# Nanobody variants against ribosomal protein L25

The target is 50S ribosomal protein L25 from Buchnera aphidicola.

Target sequence: MIIIYGEERIHTGKSASRRLRKNNNQIPSIIYGPKKPILHISLDHNTVFHLQQNNNFNNCLLTIKIAHKSYVVSVHAVQRHCFKKKILHIDFLYQ

Starting nanobody, numbered sequentially along the chain: QVQLQESGGGLVQAGGSLRLSCAASGNTFDIRLLGWYRQAPGKEREFVAAIHVDGIINYADSVKGRFTISRDNAKNTVYLQMNSLKPEDTAVYYCASIISDYWGQGTQVTVSS

Folding the sequences together gives this model.
């Protein structure tokens, strides 16, 4: 079971997402699904990038820990930069 | 830049139906999760429904069973079929690109008793 620590986002627009990527090296992401609220989060880019290089990150269940809460999720979509080795956004599905 | 154009709002009697449409264009990544929010006078904007390009749907409890969201991925158009409308459904309805936190101009829905 892969565990990733993340943070819930307060500011979620395009400018906020660009600042997260540029200034904090974070990946803006969502957790969505039926029955549960859509959650906007951020994850450390280097952590996630190394996980997908060395693990079956895109094909397994993950635990995302935010403060004192844990979310069991799967990777449902990954948006990557066209030219750079950079993850722009991840859509996680609640399990 | 995402562009969202809502249509289909209007005046309807309680118990009636309306169908809202939202034509989305722009970066295909930003329009993966489209949905509807609404705002009644003096209230905060609230979530109504969302649909991901993969077909997974989420409804707010207040509209579940009465509203149906659907999506034509070829046209990037999202529809909200609103049945059994109540006066408390009266609001401006906004189409949203949820990933980019972008909203259209909104369309007024008014439900008379």
């Amino acid at each position: 079971m892969i565990i990733i620590y993340g943070e819930e986002r307060i500011h979620t627009g395009k400018s906020a997402s660009r600042r997260l990527r540029k200034n904090n090296n974070q990946i803006p992401s969502i957790i969505y699904g039926p029955k549960k609220p859509i959650l906007h989060i951020s994850l450390d880019h280097n952590t996630v990038f190394h996980l997908q290089q060395n693990n079956n990150f895109n094909n397994c269940l993950l635990t995302i820990k935010i403060a004192h809460k844990s979310y069991v999720v799967s990777v449902h979509a990954v948006q990557r930069h066209c030219f750079k080795k950079k993850i722009l956004h991840i859509d996680f599905l609640y399990q | 830049q995402v562009q969202l154009q809502e249509s289909g709002g209007g005046l309807v009697q309680a118990g009636g139906s309306l169908r809202l449409s939202c034509a989305a264009s722009g970066n295909t990544f930003d329009i993966r999760l489209l949905g509807w929010y609404r705002q009644a006078p003096g209230k905060e904007r609230e979530f109504v429904a969302a649909i991901h390009v993969d077909g997974i749907i989420n409804y707010a409890d207040s509209v579940k069973g009465r509203f149906t969201i659907s999506r034509d991925n070829a046209k990037n158009t999202v529809y909200l079929q609103m049945n059994s409308l109540k006066p408390e459904d009266t609001a401006v309805y906004y189409c949203a690109s949820i990933i980019s936190d972008y909203w259209g101009q909104g369309t007024q829905v008014t439900v008379s008793s």

Every structure and outcome here is a computed prediction, and no affinity has been measured.

## D54L

In the starting design, our first reference, Asp54 of CDR2 hydrogen-bonds to and rests against the target's Tyr32 and His76. Briefly, what does D54L do to binding?

Prediction: It impairs it severely. No reliable pose emerges. Leucine is similar in size but cannot hydrogen-bond through its side chain, so this site probably needs a polar partner.

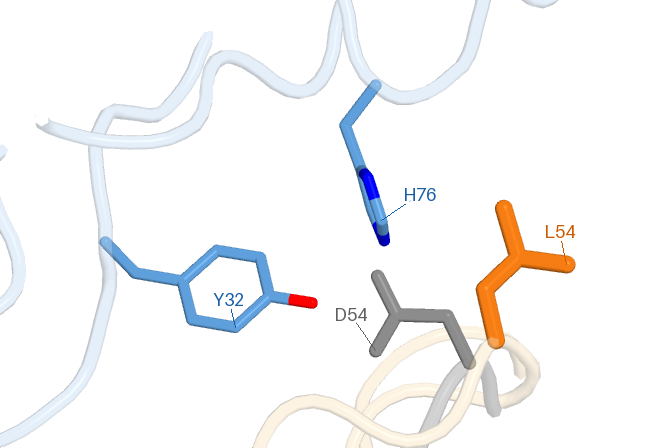
D54L beside the target's Tyr32 and His76, with the old side chain gray, the new one orange and target residues blue. These views use one predicted model apiece and draw its polar contacts as dashes; the text follows the consensus of the predictions, so the two can differ.

## I56R

Ile56 of CDR2 lies against the target's Tyr32, Gly33 and Leu93. Would you expect I56R to help the binder engage?

Prediction: No, it should greatly hinder engagement. The complex cannot be modelled with confidence. A long, charged side chain is probably a poor fit for this largely nonpolar patch.

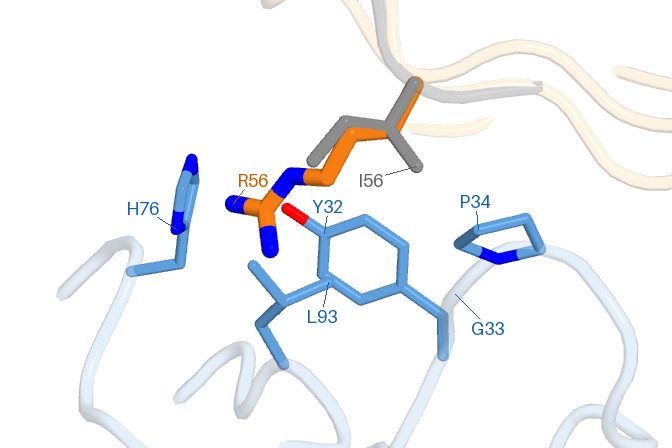
I56R, laid onto the reference pose, near the target's Tyr32, Gly33 and Leu93.

## I56V

Valine shortens the same isoleucine by one carbon. Does I56V weaken or strengthen the association?

Prediction: It weakens it. Val56 still touches the target's Tyr32 and Leu93 but loses Gly33, which the binder's Asn58 now packs against. Together with the arginine result, this suggests that the patch needs a nonpolar side chain large enough to fill it.

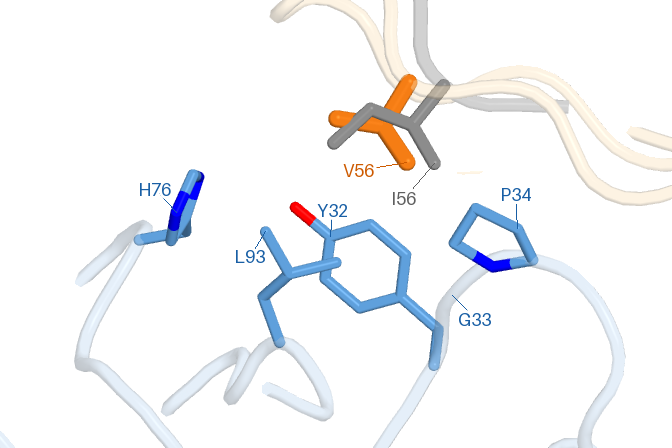
I56V near the target's Tyr32, Gly33 and Leu93.

## F29S

Phe29 of CDR1 rests on Gln79, in a target strand. Is the binder improved by F29S?

Prediction: It appears not; binding worsens. Ser29 still touches Gln79, but a small hydroxyl side chain presumably covers much less surface than an aromatic ring. The reference stays unchanged.

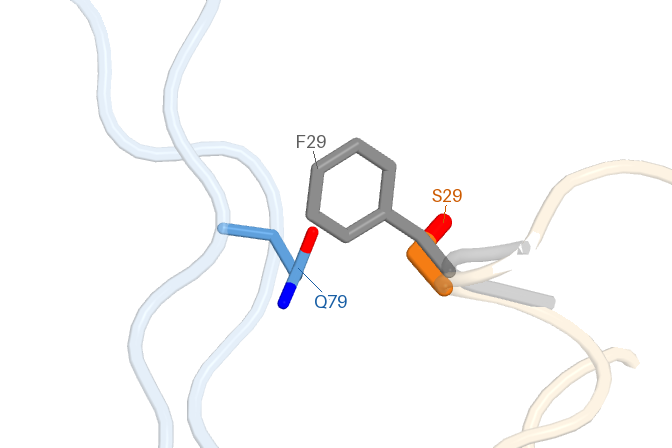
F29S beside the target's Gln79.

## I57V and S100N

Ile57 of CDR2 only grazes the target's Gly33 and Pro34, and Ser100 of CDR3 is just as loosely placed beside Thr12, Gly13 and Lys14. Is binding better after I57V and S100N, or not?

Prediction: Better, yes, and this variant becomes the reference. Val57 remains peripheral. Asn100 packs against the target's helical Lys14, forms a backbone-to-backbone hydrogen bond with it, and hydrogen-bonds to Ser17. The binder's Tyr102 also settles on Lys14, while Asn58 gains a bond to the target's Pro34 backbone. A firmer hold on the helix is a plausible explanation, though neither replacement is tested alone.

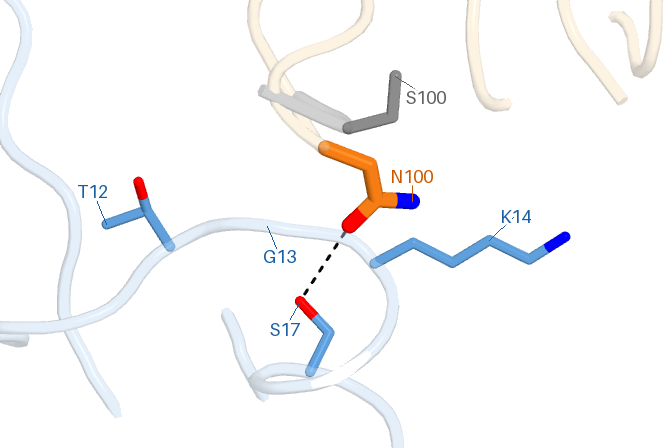
S100N near the target's Thr12, Gly13, Lys14 and Ser17.

## L33R and A50P

Leu33 of CDR1 packs against the target's Ile38, which Ala50 of CDR2 just brushes. Do L33R and A50P render the binder less effective?

Prediction: Yes, far less effective, with no dependable pose. Arginine brings a charge to a hydrophobic contact, and proline may distort the binder's backbone. Either or both could be responsible.

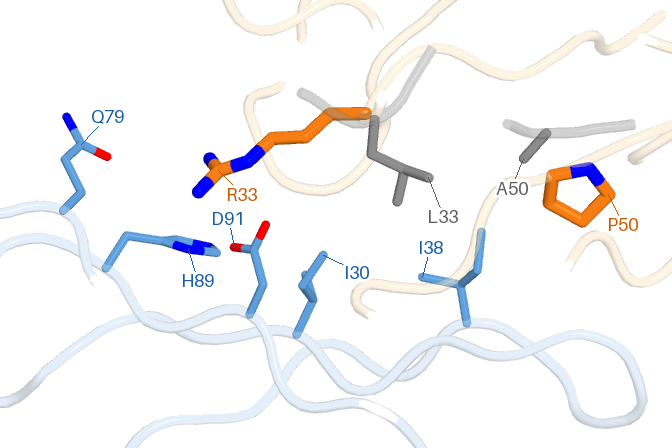
L33R and A50P, laid onto the reference pose, near the target's Ile30, Ile38 and Asp91.

## Y102R

Tyr102 of CDR3 lies against the target's Lys14. Briefly, how does Y102R affect binding?

Prediction: It impairs it. Arg102 finds no lasting contact, and the binder's Asn100 loses its hold on both Lys14 and Ser17. A ring can rest along lysine's hydrocarbon stem, whereas another positive charge may be repelled and pull this part of CDR3 away.

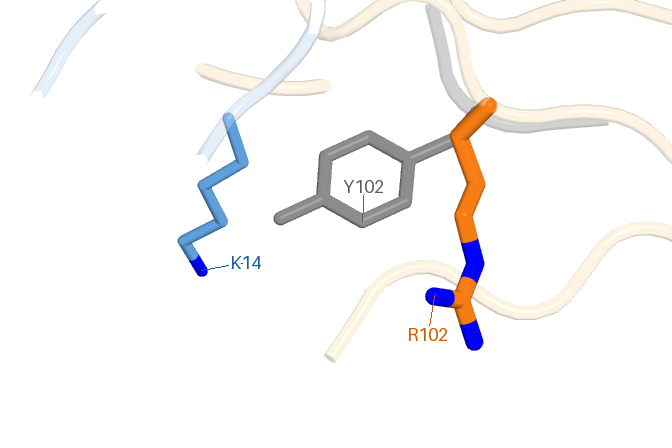
Y102R beside the target's Lys14.

## N100Q

The binder's Asn100 packs on the target's Lys14 and hydrogen-bonds to its backbone and to Ser17. Would you expect N100Q to help engagement?

Prediction: No, it should hinder it. Gln100 keeps the packing but neither hydrogen bond. The binder also loses Tyr102's contact with Lys14 and Asn58's bond to Pro34. The amide group is the same, so the extra carbon probably spoils its placement.

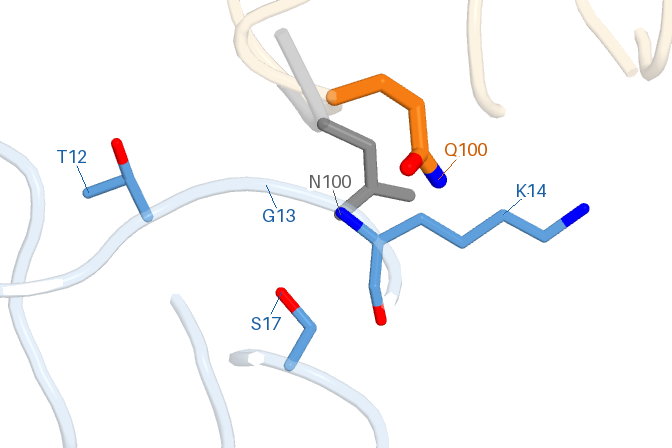
N100Q near the target's Lys14 and Ser17.

## D101G

Asp101 of CDR3 touches and hydrogen-bonds to Thr12, in a target loop. Does D101G weaken or strengthen the association?

Prediction: It weakens it greatly. Gly101 merely skims the target's Gly13, and the binder's Asp54 stops packing on the target's Tyr32. Removing the side chain gives up the Thr12 anchor and probably makes CDR3 more flexible.

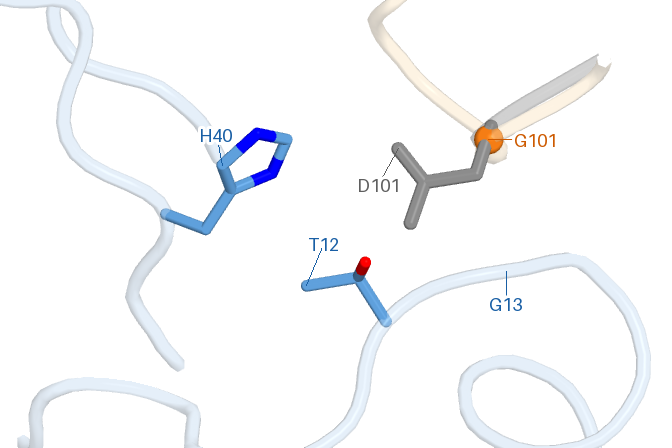
D101G near the target's Thr12, Gly13 and His40.

## N27M and R32S

In CDR1, Asn27 has no persistent target contact, while Arg32 forms a salt bridge with the target's Asp91. Is the binder improved by N27M and R32S?

Prediction: It appears not; binding worsens sharply, and no trustworthy pose is found. Serine cannot supply the charge pair, which is the likelier cause, although a contribution from Met27 cannot be excluded.

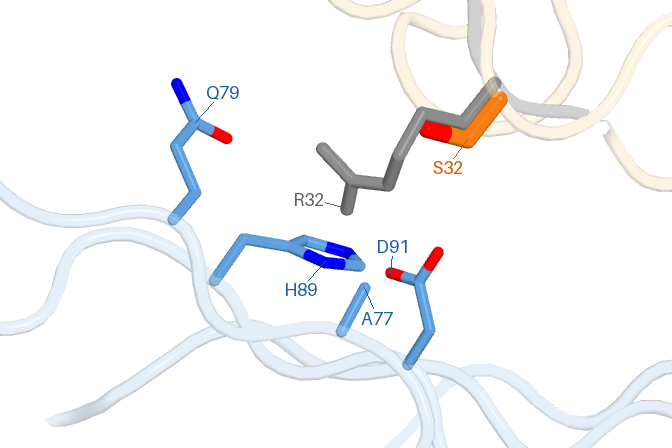
R32S, laid onto the reference pose, near the target's Gln79, His89 and Asp91.

## I98L

Ile98 of CDR3 packs against the target's Ile38. Is binding better after I98L, or not?

Prediction: It is worse. Leu98 still meets Ile38, but the binder's Asn58 loses its packing and hydrogen bond with the target's Pro34. The two isomers branch differently, which may shift how the binder sits, though the local contacts do not explain the loss.

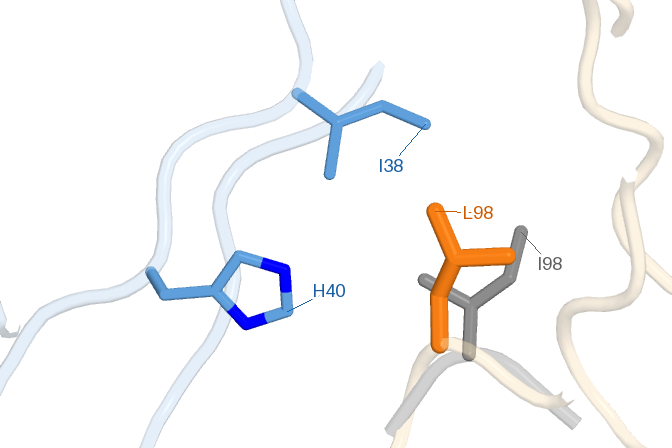
I98L near the target's Ile38 and His40.

## H52D

His52 of CDR2 rests on the target's Tyr32 and hydrogen-bonds to Asp91. Does H52D render the binder less effective?

Prediction: No, more effective, and this variant becomes the reference. Asp52 gives up Asp91, keeps the packing on Tyr32, and hydrogen-bonds to both Tyr32 and His76. The binder's Asp54 releases Tyr32, while its Leu33 shifts from the target's Ile38 onto that ring. A carboxylate at position 52 seems well placed to accept hydrogen bonds from the tyrosine and histidine together.

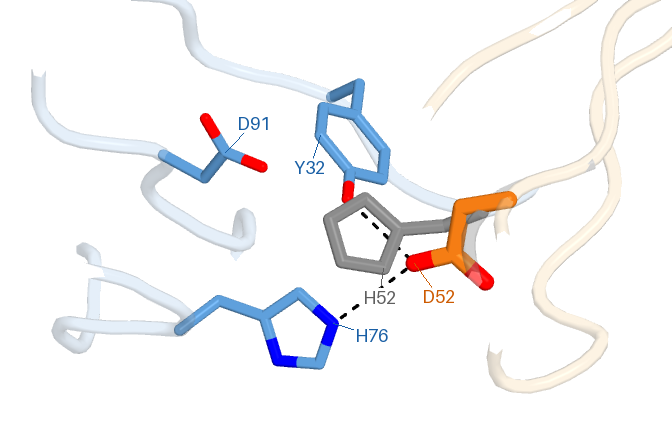
H52D near the target's Tyr32, His76 and Asp91.

## D101T

The binder's Asp101 still packs against and hydrogen-bonds to the target's Thr12. Briefly, what does D101T do to binding?

Prediction: It improves it, and Thr101 is carried into the new reference. Threonine keeps both interactions and adds a hydrogen bond to the Thr12 backbone. The binder's Ile98 also gains a backbone hydrogen bond to the target's His40. A hydroxyl can donate as well as accept, which probably suits this loop better than a carboxylate does.

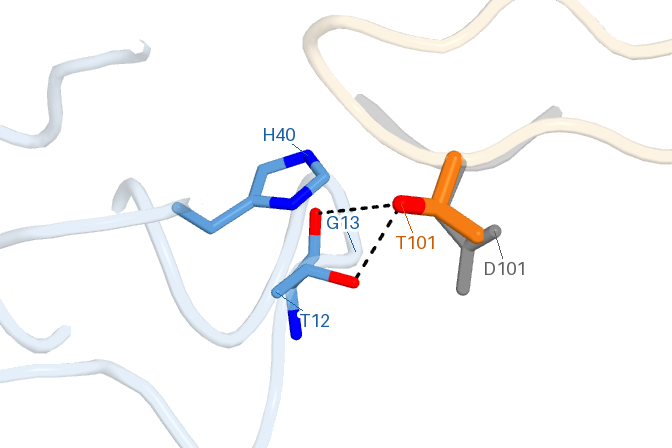
D101T near the target's Thr12, Gly13 and His40.

## T101Y

The binder's Thr101 now holds the target's Thr12 through packing and hydrogen bonds that include its backbone. Would you expect T101Y to help engagement?

Prediction: No, it should hinder it. Tyr101 touches Thr12 and His40 and hydrogen-bonds to His40, but the bonds to Thr12 disappear. The binder's Ile56 picks up the target's Tyr32. Tyrosine's hydroxyl probably sits too far out to serve Thr12, and the new contacts do not compensate.

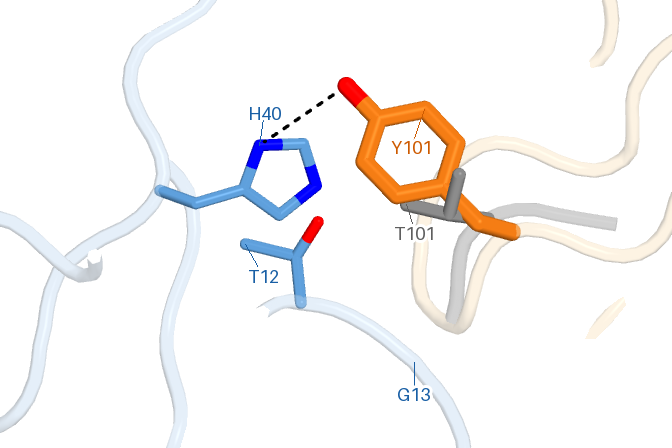
T101Y near the target's Thr12 and His40.

## I98V and T101D

The binder's Ile98 packs on the target's Ile38 and bonds through its backbone to His40, while Thr101 holds Thr12. Does the variant with I98V and T101D weaken or strengthen the association?

Prediction: It weakens it greatly. Val98 keeps Ile38 but loses His40, and Asp101 hydrogen-bonds to Thr12 without the packing or the backbone bond. Elsewhere on the binder, Asn100 releases Ser17, and Ile56 and Asn58 stop packing on Pro34, though Ile56 gains Tyr32. Undoing the favorable D101T probably explains part of the decline; valine's share is unknown.

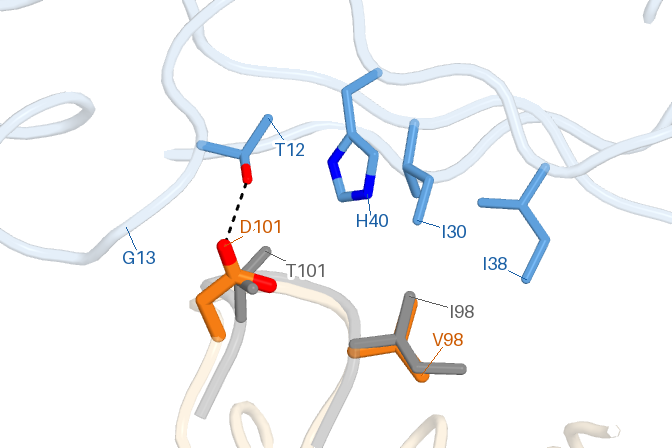
I98V and T101D near the target's Thr12, Ile38 and His40.

## L33M

In the reference, the binder's Leu33 rests on the target's Tyr32. Is the binder improved by L33M?

Prediction: It appears not; binding worsens markedly. Met33 reaches both Tyr32 and Ile38, and the binder's Ile56 trades Gly33 for Tyr32. However, Asn58 loses its packing on the target's Pro34, and Ile98 its bond to His40. The longer side chain may gain its extra contact by displacing neighboring parts of the interface.

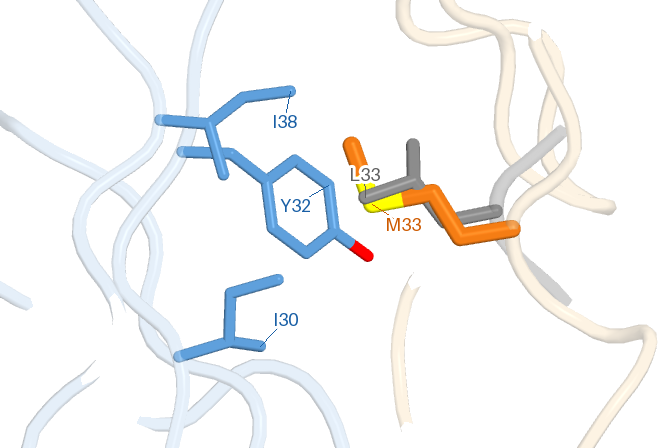
L33M near the target's Ile30, Tyr32 and Ile38.

## A50F and N58L

In CDR2, Ala50 scarcely reaches the target's Ile38, while Asn58 packs on Pro34 and hydrogen-bonds to the backbone of Gly33, Pro34 and Lys36. Is binding better after A50F and N58L, or not?

Prediction: It is much worse. Phe50 packs on the target's Tyr32 and Ile38, and the binder's Ile56 gains Tyr32. But Leu58 touches only Lys35, and Ile98 loses its bond to His40. Leucine cannot reproduce the amide's hydrogen bonds, and the added ring may crowd the interface; the two effects cannot be separated.

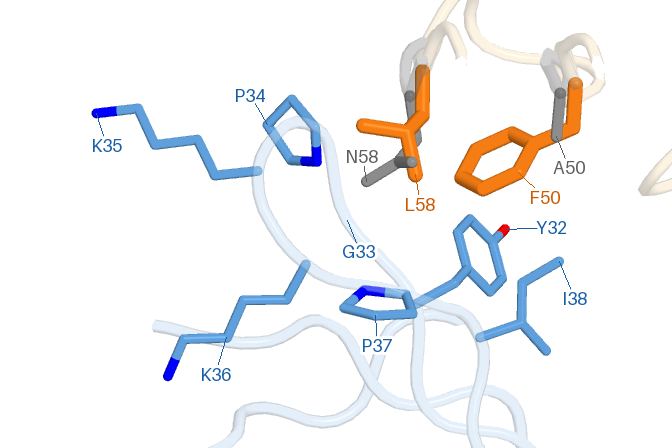
A50F and N58L near the target's Tyr32, Gly33, Pro34, Lys35, Lys36 and Ile38.

## What the target wants from a binder

The best design carries H52D, I57V, S100N and D101T. It is predicted to bind far better than the starting nanobody, with a confidently modelled interface.

Final sequence: QVQLQESGGGLVQAGGSLRLSCAASGNTFDIRLLGWYRQAPGKEREFVAAIDVDGIVNYADSVKGRFTISRDNAKNTVYLQMNSLKPEDTAVYYCASIINTYWGQGTQVTVSS

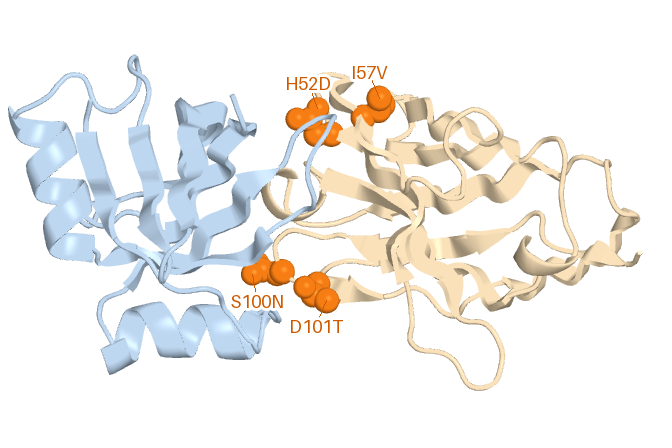
The final complex, with the target pale blue, the binder pale orange and side chains that differ from the start as orange spheres.

In CDR2, the predictions favor short hydrogen-bonding side chains: Asp52 for the target's Tyr32 and His76, Asp54 for His76, and Asn58 for the backbone of the Gly33 to Lys36 loop. Between them, Ile56 covers the target's Leu93 and is preferred to both valine and arginine.

In CDR1, they favor aromatic Phe29 against the target's Val78, Gln79 and His89, and Leu33 against Tyr32. Arg32 pairs with the target's Asp91 and looks worth keeping, although it is never replaced alone.

In CDR3, they favor Ile98 against the target's Ile38 and His40, Asn100 against Lys14 and Ser17, a small hydroxyl side chain at 101 for Thr12, and Tyr102 along Lys14. The binder's Ile99 and framework Phe47 pack on His89 and Ile38 respectively, but are untested.

The predictions disfavor arginine at nonpolar contacts or beside the target's Lys14, nonpolar replacements for hydrogen-bonding residues, and extra reach where a shorter side chain already fits. Even I56V, I98L and N100Q lower predicted binding, so this target appears to select for exact shape as well as chemistry.